Student: The target is an adenylyltransferase SoFic-like C-terminal domain-containing protein from Alphaproteobacteria, and the site spans parts of its helices, strands and loops. The binder is a nanobody.

Target sequence: MNAGEASVATEARGVAQTAKDTLALIEGMRVLMADYKQRIRADHPKGYSQDLLNELFRHPYTRIKYVEQELGVSRPTATKYLDTLAAAGFLDKQRIGRNNYYMNQRLVALFVDGAA

Starting nanobody: QVQLVESGGGLVQAGGSLRLSCAASGRSFFLMIMGWYRQAPGKQRELVAAIMPDGDTEYGDFVKGRFTISRGNAKNTVYLQMNSLSVEDTAVYYCAAGRPESDYFDLYDENEYDYWGQGTQVTVSS

The two are predicted to dock like this:
Amino acid sequence: MNAGEASVATEARGVAQTAKDTLALIEGMRVLMADYKQRIRADHPKGYSQDLLNELFRHPYTRIKYVEQELGVSRPTATKYLDTLAAAGFLDKQRIGRNNYYMNQRLVALFVDGAA
Amino acid sequence: QVQLVESGGGLVQAGGSLRLSCAASGRSFFLMIMGWYRQAPGKQRELVAAIMPDGDTEYGDFVKGRFTISRGNAKNTVYLQMNSLSVEDTAVYYCAAGRPESDYFDLYDENEYDYWGQGTQVTVSS
Repeated sequence: MNAGEASVATEARGVAQTAKDTLALIEGMRVLMADYKQRIRADHPKGYSQDLLNELFRHPYTRIKYVEQELGVSRPTATKYLDTLAAAGFLDKQRIGRNNYYMNQRLVALFVDGAA
Repeated sequence: QVQLVESGGGLVQAGGSLRLSCAASGRSFFLMIMGWYRQAPGKQRELVAAIMPDGDTEYGDFVKGRFTISRGNAKNTVYLQMNSLSVEDTAVYYCAAGRPESDYFDLYDENEYDYWGQGTQVTVSS
């Protein structure tokens, strides 16, 4: 097998693997979102809404200001929601520079590793 | 694995402008904290600017409004627009990337950044 044929075969396999990785990511996100929905509704019903769940999965991170904006709630309420979820292990509160970010580490893992 | 490639450096006269670019590879670019560092001869490497995944920015004190960091997530590229350059800005400029993995990410600690470019020279003549 010459180098050109090996290169084409390698590239073709890479494309197929990328599509498979994308489908696995979508399925993993669906499963993770369903798990979060069930557990948050059961354990933290006061703070649960579909809008909150959507915000947790819009990006692998969120901030108090985004919860305020997307849910239309006050800053103290948004803070309470996010700190409650962080204490419960759904989010990981991280300070980056001057700001607090709430990381959905299971979602991060899906983007990086393909596993939740 | 992230690879970073800087471009846009060169020679410019004092008062001039340059735009640096940093092309990044990898799926996780949009999760990264991106930064520009610089190192002048005989000096320690120092943060010029950092940009968070959501677009928030921080700048080193010496920038004084002259530089602007931005990111184009669709192009996996970070930019540094440098205006009003002076001789003191002469340095090798490095693109850096890090992912927050603990409870605090210190933007000014170069050890927080796992990936580095090879650097691009900026020389400001008087």

How should I read the results?

Tutor: Every structure and outcome here is computed rather than measured. Numbering runs sequentially along each chain, with no antibody scheme. Each design is compared with the parent sequence, meaning the best so far.

Student: What do E58Y, P100Q and D103E do to the nanobody?

Tutor: Computed binding goes down sharply. In the parent sequence, Glu58 forms a salt bridge with target Arg98, Pro100 rests against target Gln94 and Ile96, and Asp103 pairs its backbone with target Arg95. The variant cannot be placed reliably, so its contacts are unknown.

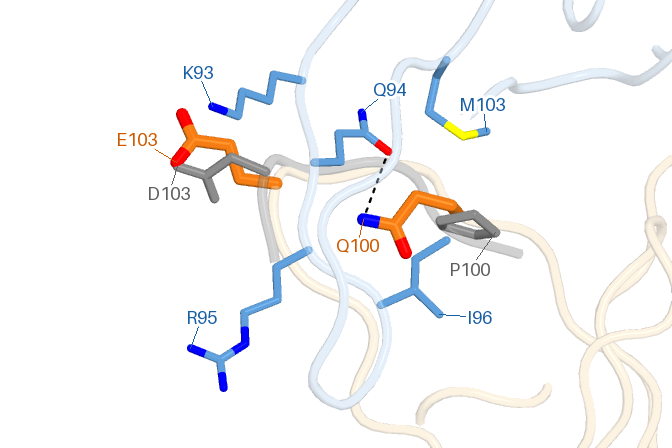
P100Q and D103E near target Gln94, Arg95 and Ile96, with old side chains gray, new ones orange and target residues blue. Throughout, dashed lines are the polar contacts of just the one model drawn; a bond that most other predictions lack is treated as absent in the text.

Student: And S28L, M52L and E58D?

Tutor: They are predicted to be neutral and are not kept. Binder Leu28 gains contact with target Phe111 and Val112, while Leu52 takes over methionine's place against target Ile96 and Tyr101. The shorter Asp58 keeps the salt bridge to target Arg98 but loses the packing and hydrogen bond there. Gains and losses may cancel.

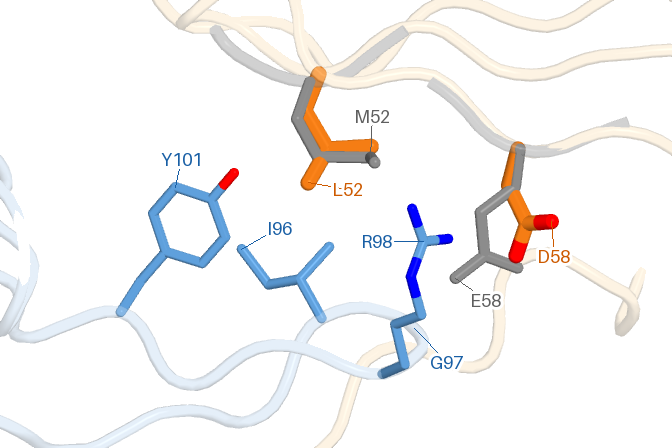
M52L and E58D beside target Ile96, Arg98 and Tyr101.

Student: What about I33L alone?

Tutor: It is predicted to weaken binding. Ile33 in CDR1 meets target Ile96, and the leucine version has no dependable placement. The two side chains are the same size, which suggests that branching matters here.

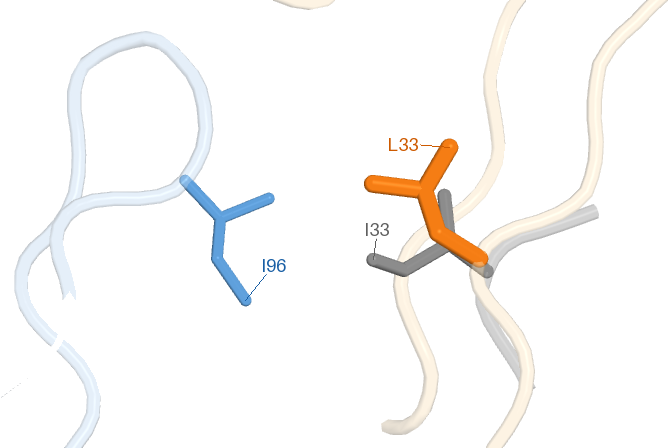
I33L next to target Ile96.

Student: How do F30W, I33V and E58Y fare?

Tutor: The calculation strongly disfavors them. Binder Phe30 normally lies against target Pro60 and Phe111. This design enlarges that ring, trims the side chain facing target Ile96 and removes the charge facing target Arg98. Its geometry is uncertain, and no single replacement can be blamed.

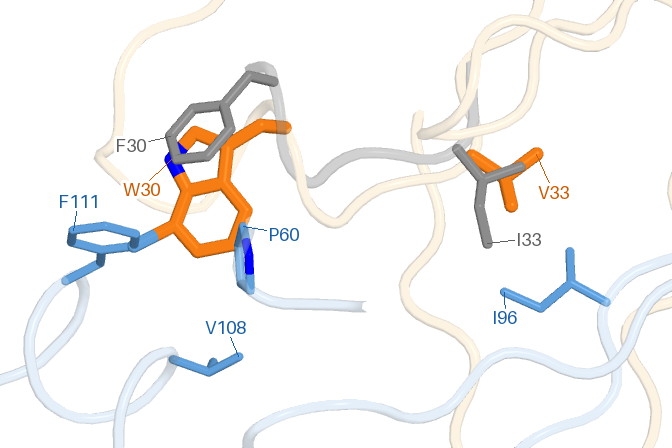
F30W and I33V with target Pro60, Ile96 and Phe111.

Student: What happens with P53N, S102R and L107Q?

Tutor: Predicted binding is much weaker, with no trustworthy new contacts. In the parent sequence, Pro53 touches target Tyr61, Ser102 has a backbone hydrogen bond to target Gln94, and Leu107 covers target Gly97. Making two nonpolar contacts polar could be costly, as could the bulky arginine.

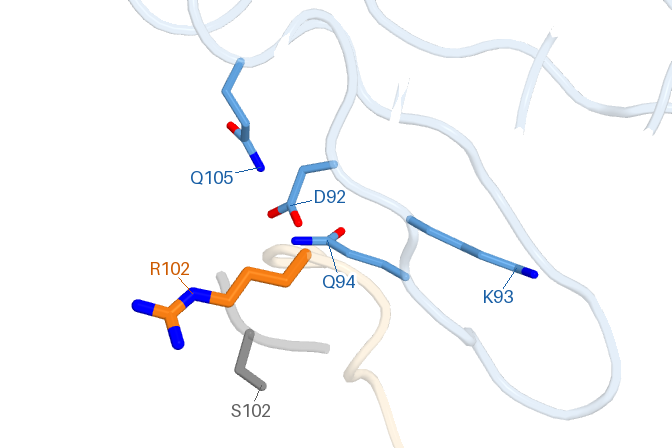
S102R, laid onto the earlier design's pose, near target Lys93 and Gln94.

Student: And F30H, S102N and Y104I?

Tutor: They are predicted to be highly deleterious. The binder gives up a nonpolar ring beside target Phe111, and the Tyr104 ring that lies along target Arg95. Flat rings suit both partners, but that explanation is an inference because the new complex is unresolved.

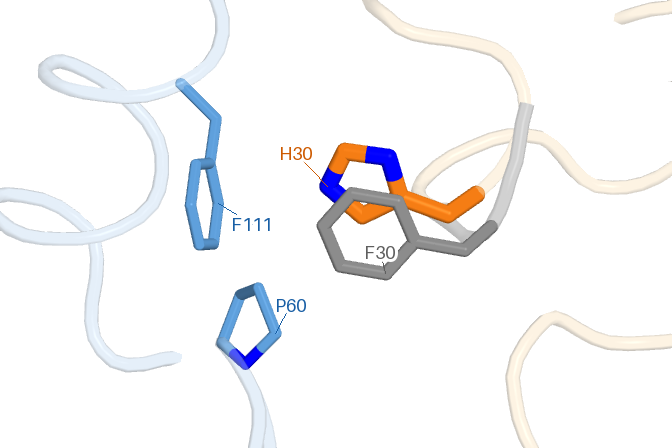
F30H beside target Pro60 and Phe111.

Student: What of R27F, S28R and Y104W?

Tutor: Computed binding goes down. Binder Arg27 only grazes target Asp21 and Phe111, and Ser28 grazes target Val112. Tryptophan may fit target Arg95 less well than tyrosine, but without a reliable structure the cause stays open.

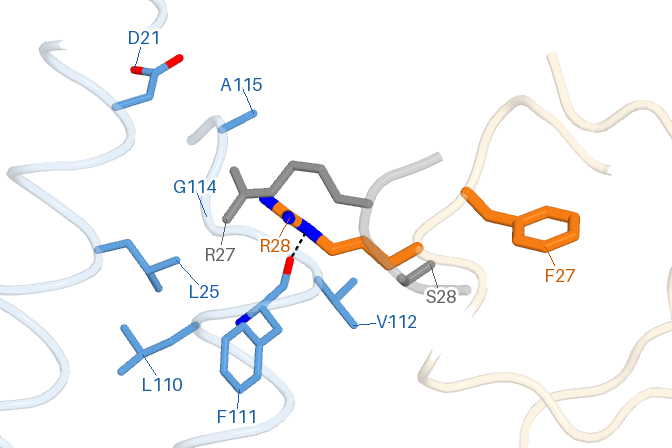
R27F and S28R near target Asp21, Phe111 and Val112.

Student: What does D54M do?

Tutor: Predicted binding is about unchanged, so the parent sequence stays. Asp54 in CDR2 has a salt bridge to target Arg63 and hydrogen bonds to target Tyr66 and Tyr101. Methionine instead nestles among target His59, Tyr61, Tyr66 and Tyr101, while binder Asp56 picks up both hydrogen bonds. This apparently compensates, although binder Phe30 loses contact with target Pro60.

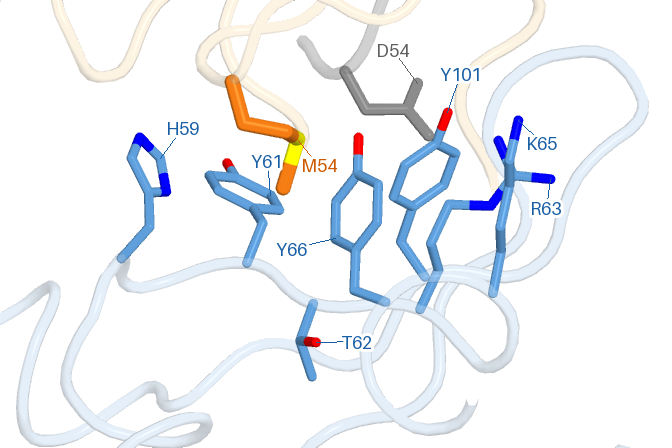
D54M among target His59, Tyr61, Arg63, Tyr66 and Tyr101.

Student: How about E58L, R99N and D103Y?

Tutor: This design is heavily disfavored by the calculation and has no clear docking. Leucine cannot replace the salt bridge to target Arg98, a plausible cause. Binder Arg99 only brushes target Val112, and Asp103 holds target Arg95 through its backbone, so those replacements are harder to judge.

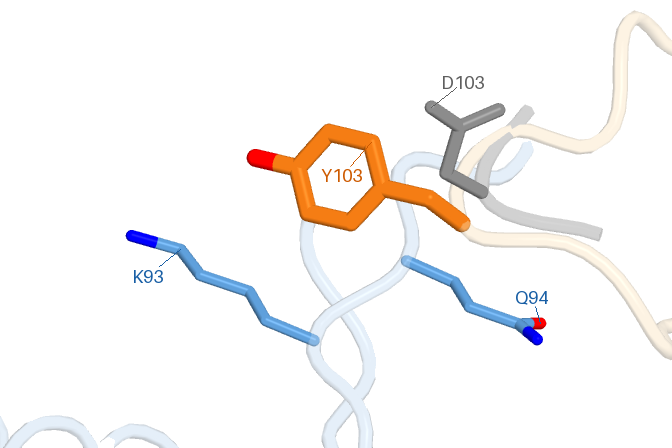
D103Y near target Lys93 and Gln94.

Student: And F30I, D54I and D56Y?

Tutor: They are predicted to weaken binding greatly. Both binder acids that pair with target Arg63 disappear, including Asp56, which also hydrogen-bonds to target Asn99. The new arrangement is uncertain, but losing both charges may be harder to absorb than losing one. Removing the binder's Phe30 ring could contribute.

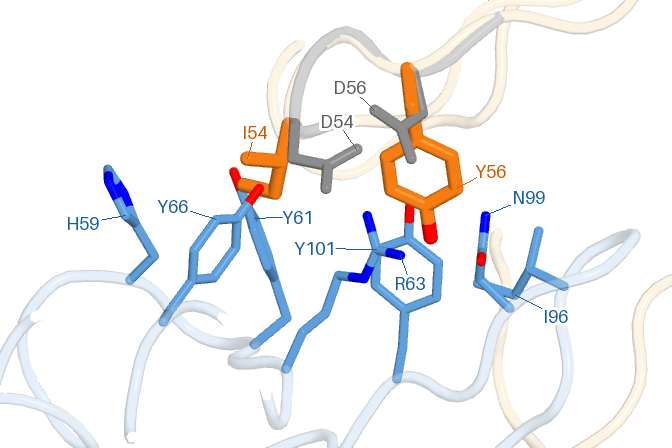
D54I and D56Y, laid onto the earlier design's pose, near target Arg63, Tyr66 and Asn99.

Student: What follows from D54K, E58N and D103W?

Tutor: Computed binding falls steeply, leaving no credible pose. Lysine puts a positive charge where the binder faces target Arg63, and asparagine removes the negative charge facing target Arg98. Charge mismatch is a reasonable guess, though the tryptophan is not tested separately.

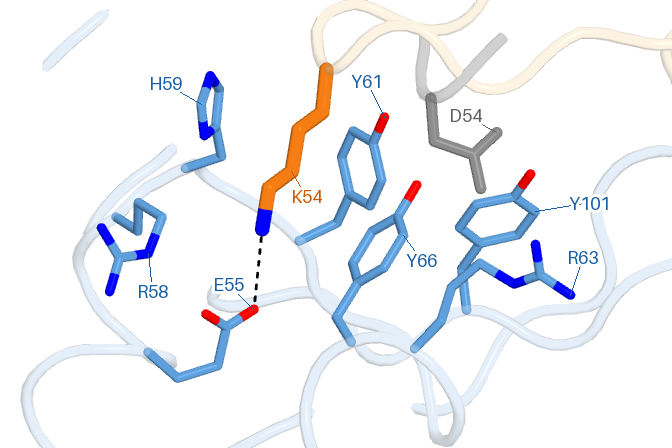
D54K near target Tyr61, Arg63 and Tyr66.

Student: What does M52F do by itself?

Tutor: It is predicted to be strongly deleterious. Binder Met52 fits against target Ile96 and Tyr101, whereas phenylalanine yields no settled complex. Since leucine is tolerated in a combined design, this spot probably accepts a flexible aliphatic chain more easily than a rigid ring.

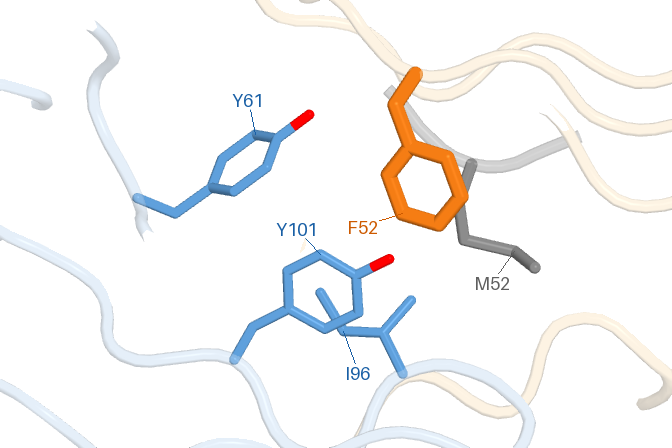
M52F with target Tyr61, Ile96 and Tyr101.

Student: And E101R?

Tutor: It is predicted to strengthen binding, and it joins the parent sequence. Neither glutamate nor arginine at this CDR3 position touches the target consistently, so the contacts do not explain the gain.

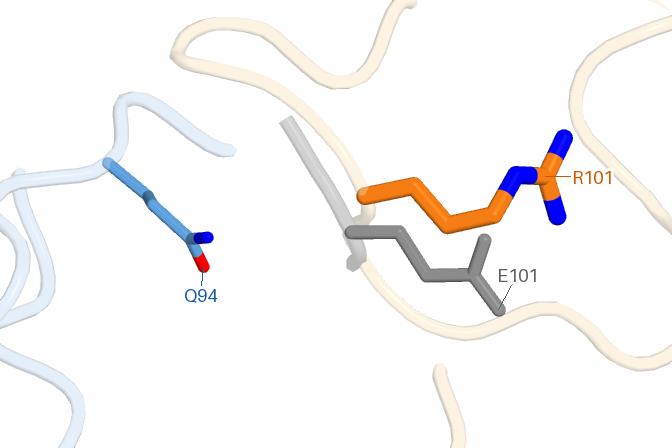
E101R with target Gln94.

Student: What does M52F do with Arg101 in the binder?

Tutor: Again, computed binding drops sharply and the placement is unreliable. The fit of binder Met52 against target Ile96 and Tyr101 seems to matter in both backgrounds.

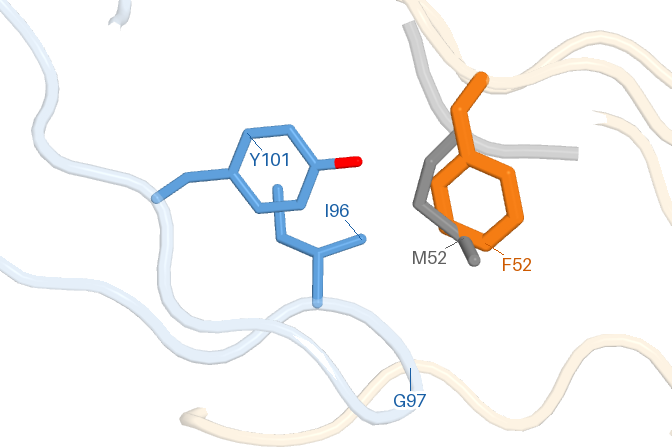
M52F beside target Ile96, Gly97 and Tyr101.

Student: What about E58Y alone?

Tutor: It is strongly disfavored by the calculation. The new contacts are unknown, but tyrosine cannot form glutamate's salt bridge with target Arg98. That points to a need for negative charge, and this replacement could be enough to account for the earlier designs containing it.

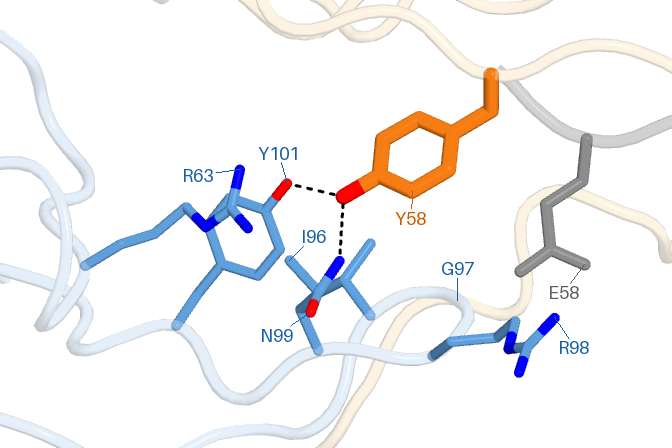
E58Y near target Gly97, Arg98 and Asn99.

Student: How do M34V, S102G and D103S fare?

Tutor: They are predicted to be beneficial, and all three are carried forward. Binder position 34 has no lasting target contact before or after, position 102 still skims target Gln94, and Ser103 keeps the backbone hydrogen bond to target Arg95. Smaller side chains might help CDR3 settle, but the contacts show no cause, and no replacement can be credited alone.

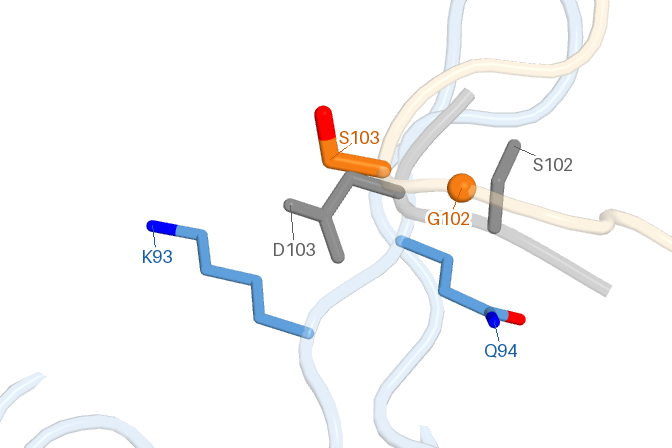
S102G and D103S near target Lys93 and Gln94.

Student: And R27E, L31F and D56A?

Tutor: Predicted binding is far weaker. Binder Phe31 keeps leucine's contacts with target Pro60 and Val108, adding target Phe111 and a backbone hydrogen bond to target Tyr61. However, Ala56 loses the salt bridges to target Arg63 and Lys65 and the hydrogen bond to target Asn99, while Glu27 loses light contacts around target Phe111. The missing Asp56 interactions plausibly outweigh the added packing.

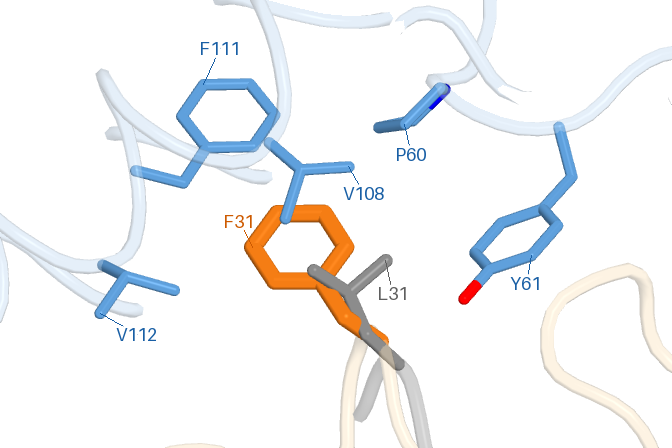
L31F among target Pro60, Tyr61, Val108 and Phe111.

Student: What happens with S28W, D54W and R99W?

Tutor: Computed binding goes down a great deal. Binder Trp28 reaches target Val15, Phe111 and Ala115, Trp54 lies among target His59 and the nearby tyrosines, and Trp99 meets target Val112. Position 54 loses its salt bridge, and binder Asp56 trades its hydrogen bond to target Asn99 for bonds to target Tyr66 and Tyr101. Binder Leu31 also loses target Val108, and Pro100 loses target Gln94, suggesting that the large rings disturb the existing fit.

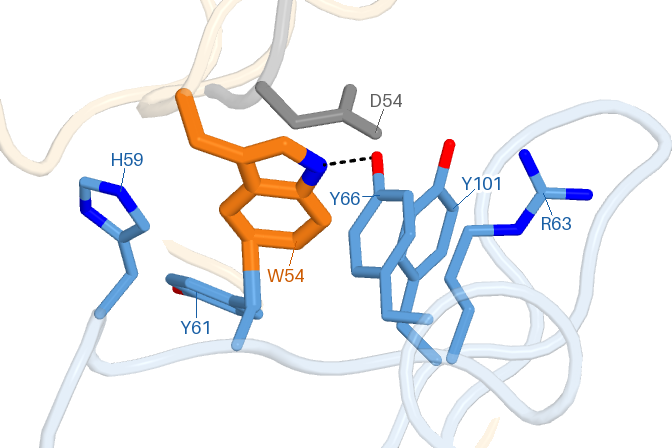
D54W among target His59, Tyr61, Arg63, Tyr66 and Tyr101.

Student: Which design is best overall?

Tutor: The one carrying M34V, E101R, S102G and D103S. The calculation favors it far above the start, with moderate confidence in its interface.

Final nanobody: QVQLVESGGGLVQAGGSLRLSCAASGRSFFLMIVGWYRQAPGKQRELVAAIMPDGDTEYGDFVKGRFTISRGNAKNTVYLQMNSLSVEDTAVYYCAAGRPRGSYFDLYDENEYDYWGQGTQVTVSS

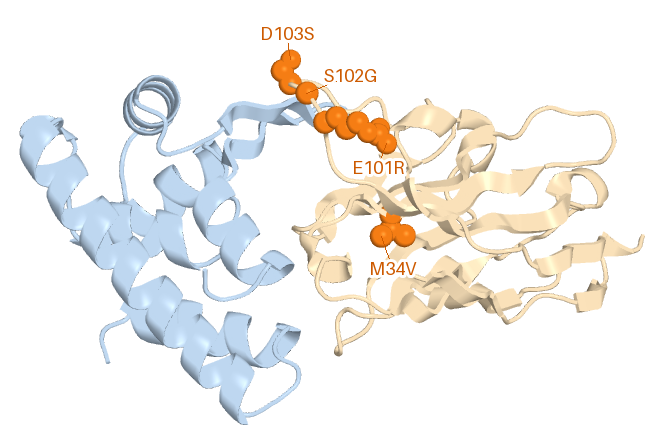
The final complex, with the target pale blue, the binder pale orange and side chains that differ from the start as orange spheres.

Student: So what does this target want from a binder?

Tutor: The predictions favor an acidic CDR2, with Asp56 facing target Arg63 and Lys65 and an acid at position 58 facing target Arg98. Binder position 54 accepts aspartate or methionine. They favor closely fitting nonpolar residues around target Ile96, supplied by binder Ile33, Met52, Pro100 and Phe105, while binder Phe30 and Leu31 cover target Pro60, Val108 and Phe111.

In CDR3, the favored design keeps backbone pairing with target Arg95 and Gly97, and has Arg101 and small residues at 102 and 103. The predictions argue against leucine at binder position 33, phenylalanine at 52 and tyrosine at 58, and more tentatively against removing Asp56 or adding several bulky rings at once.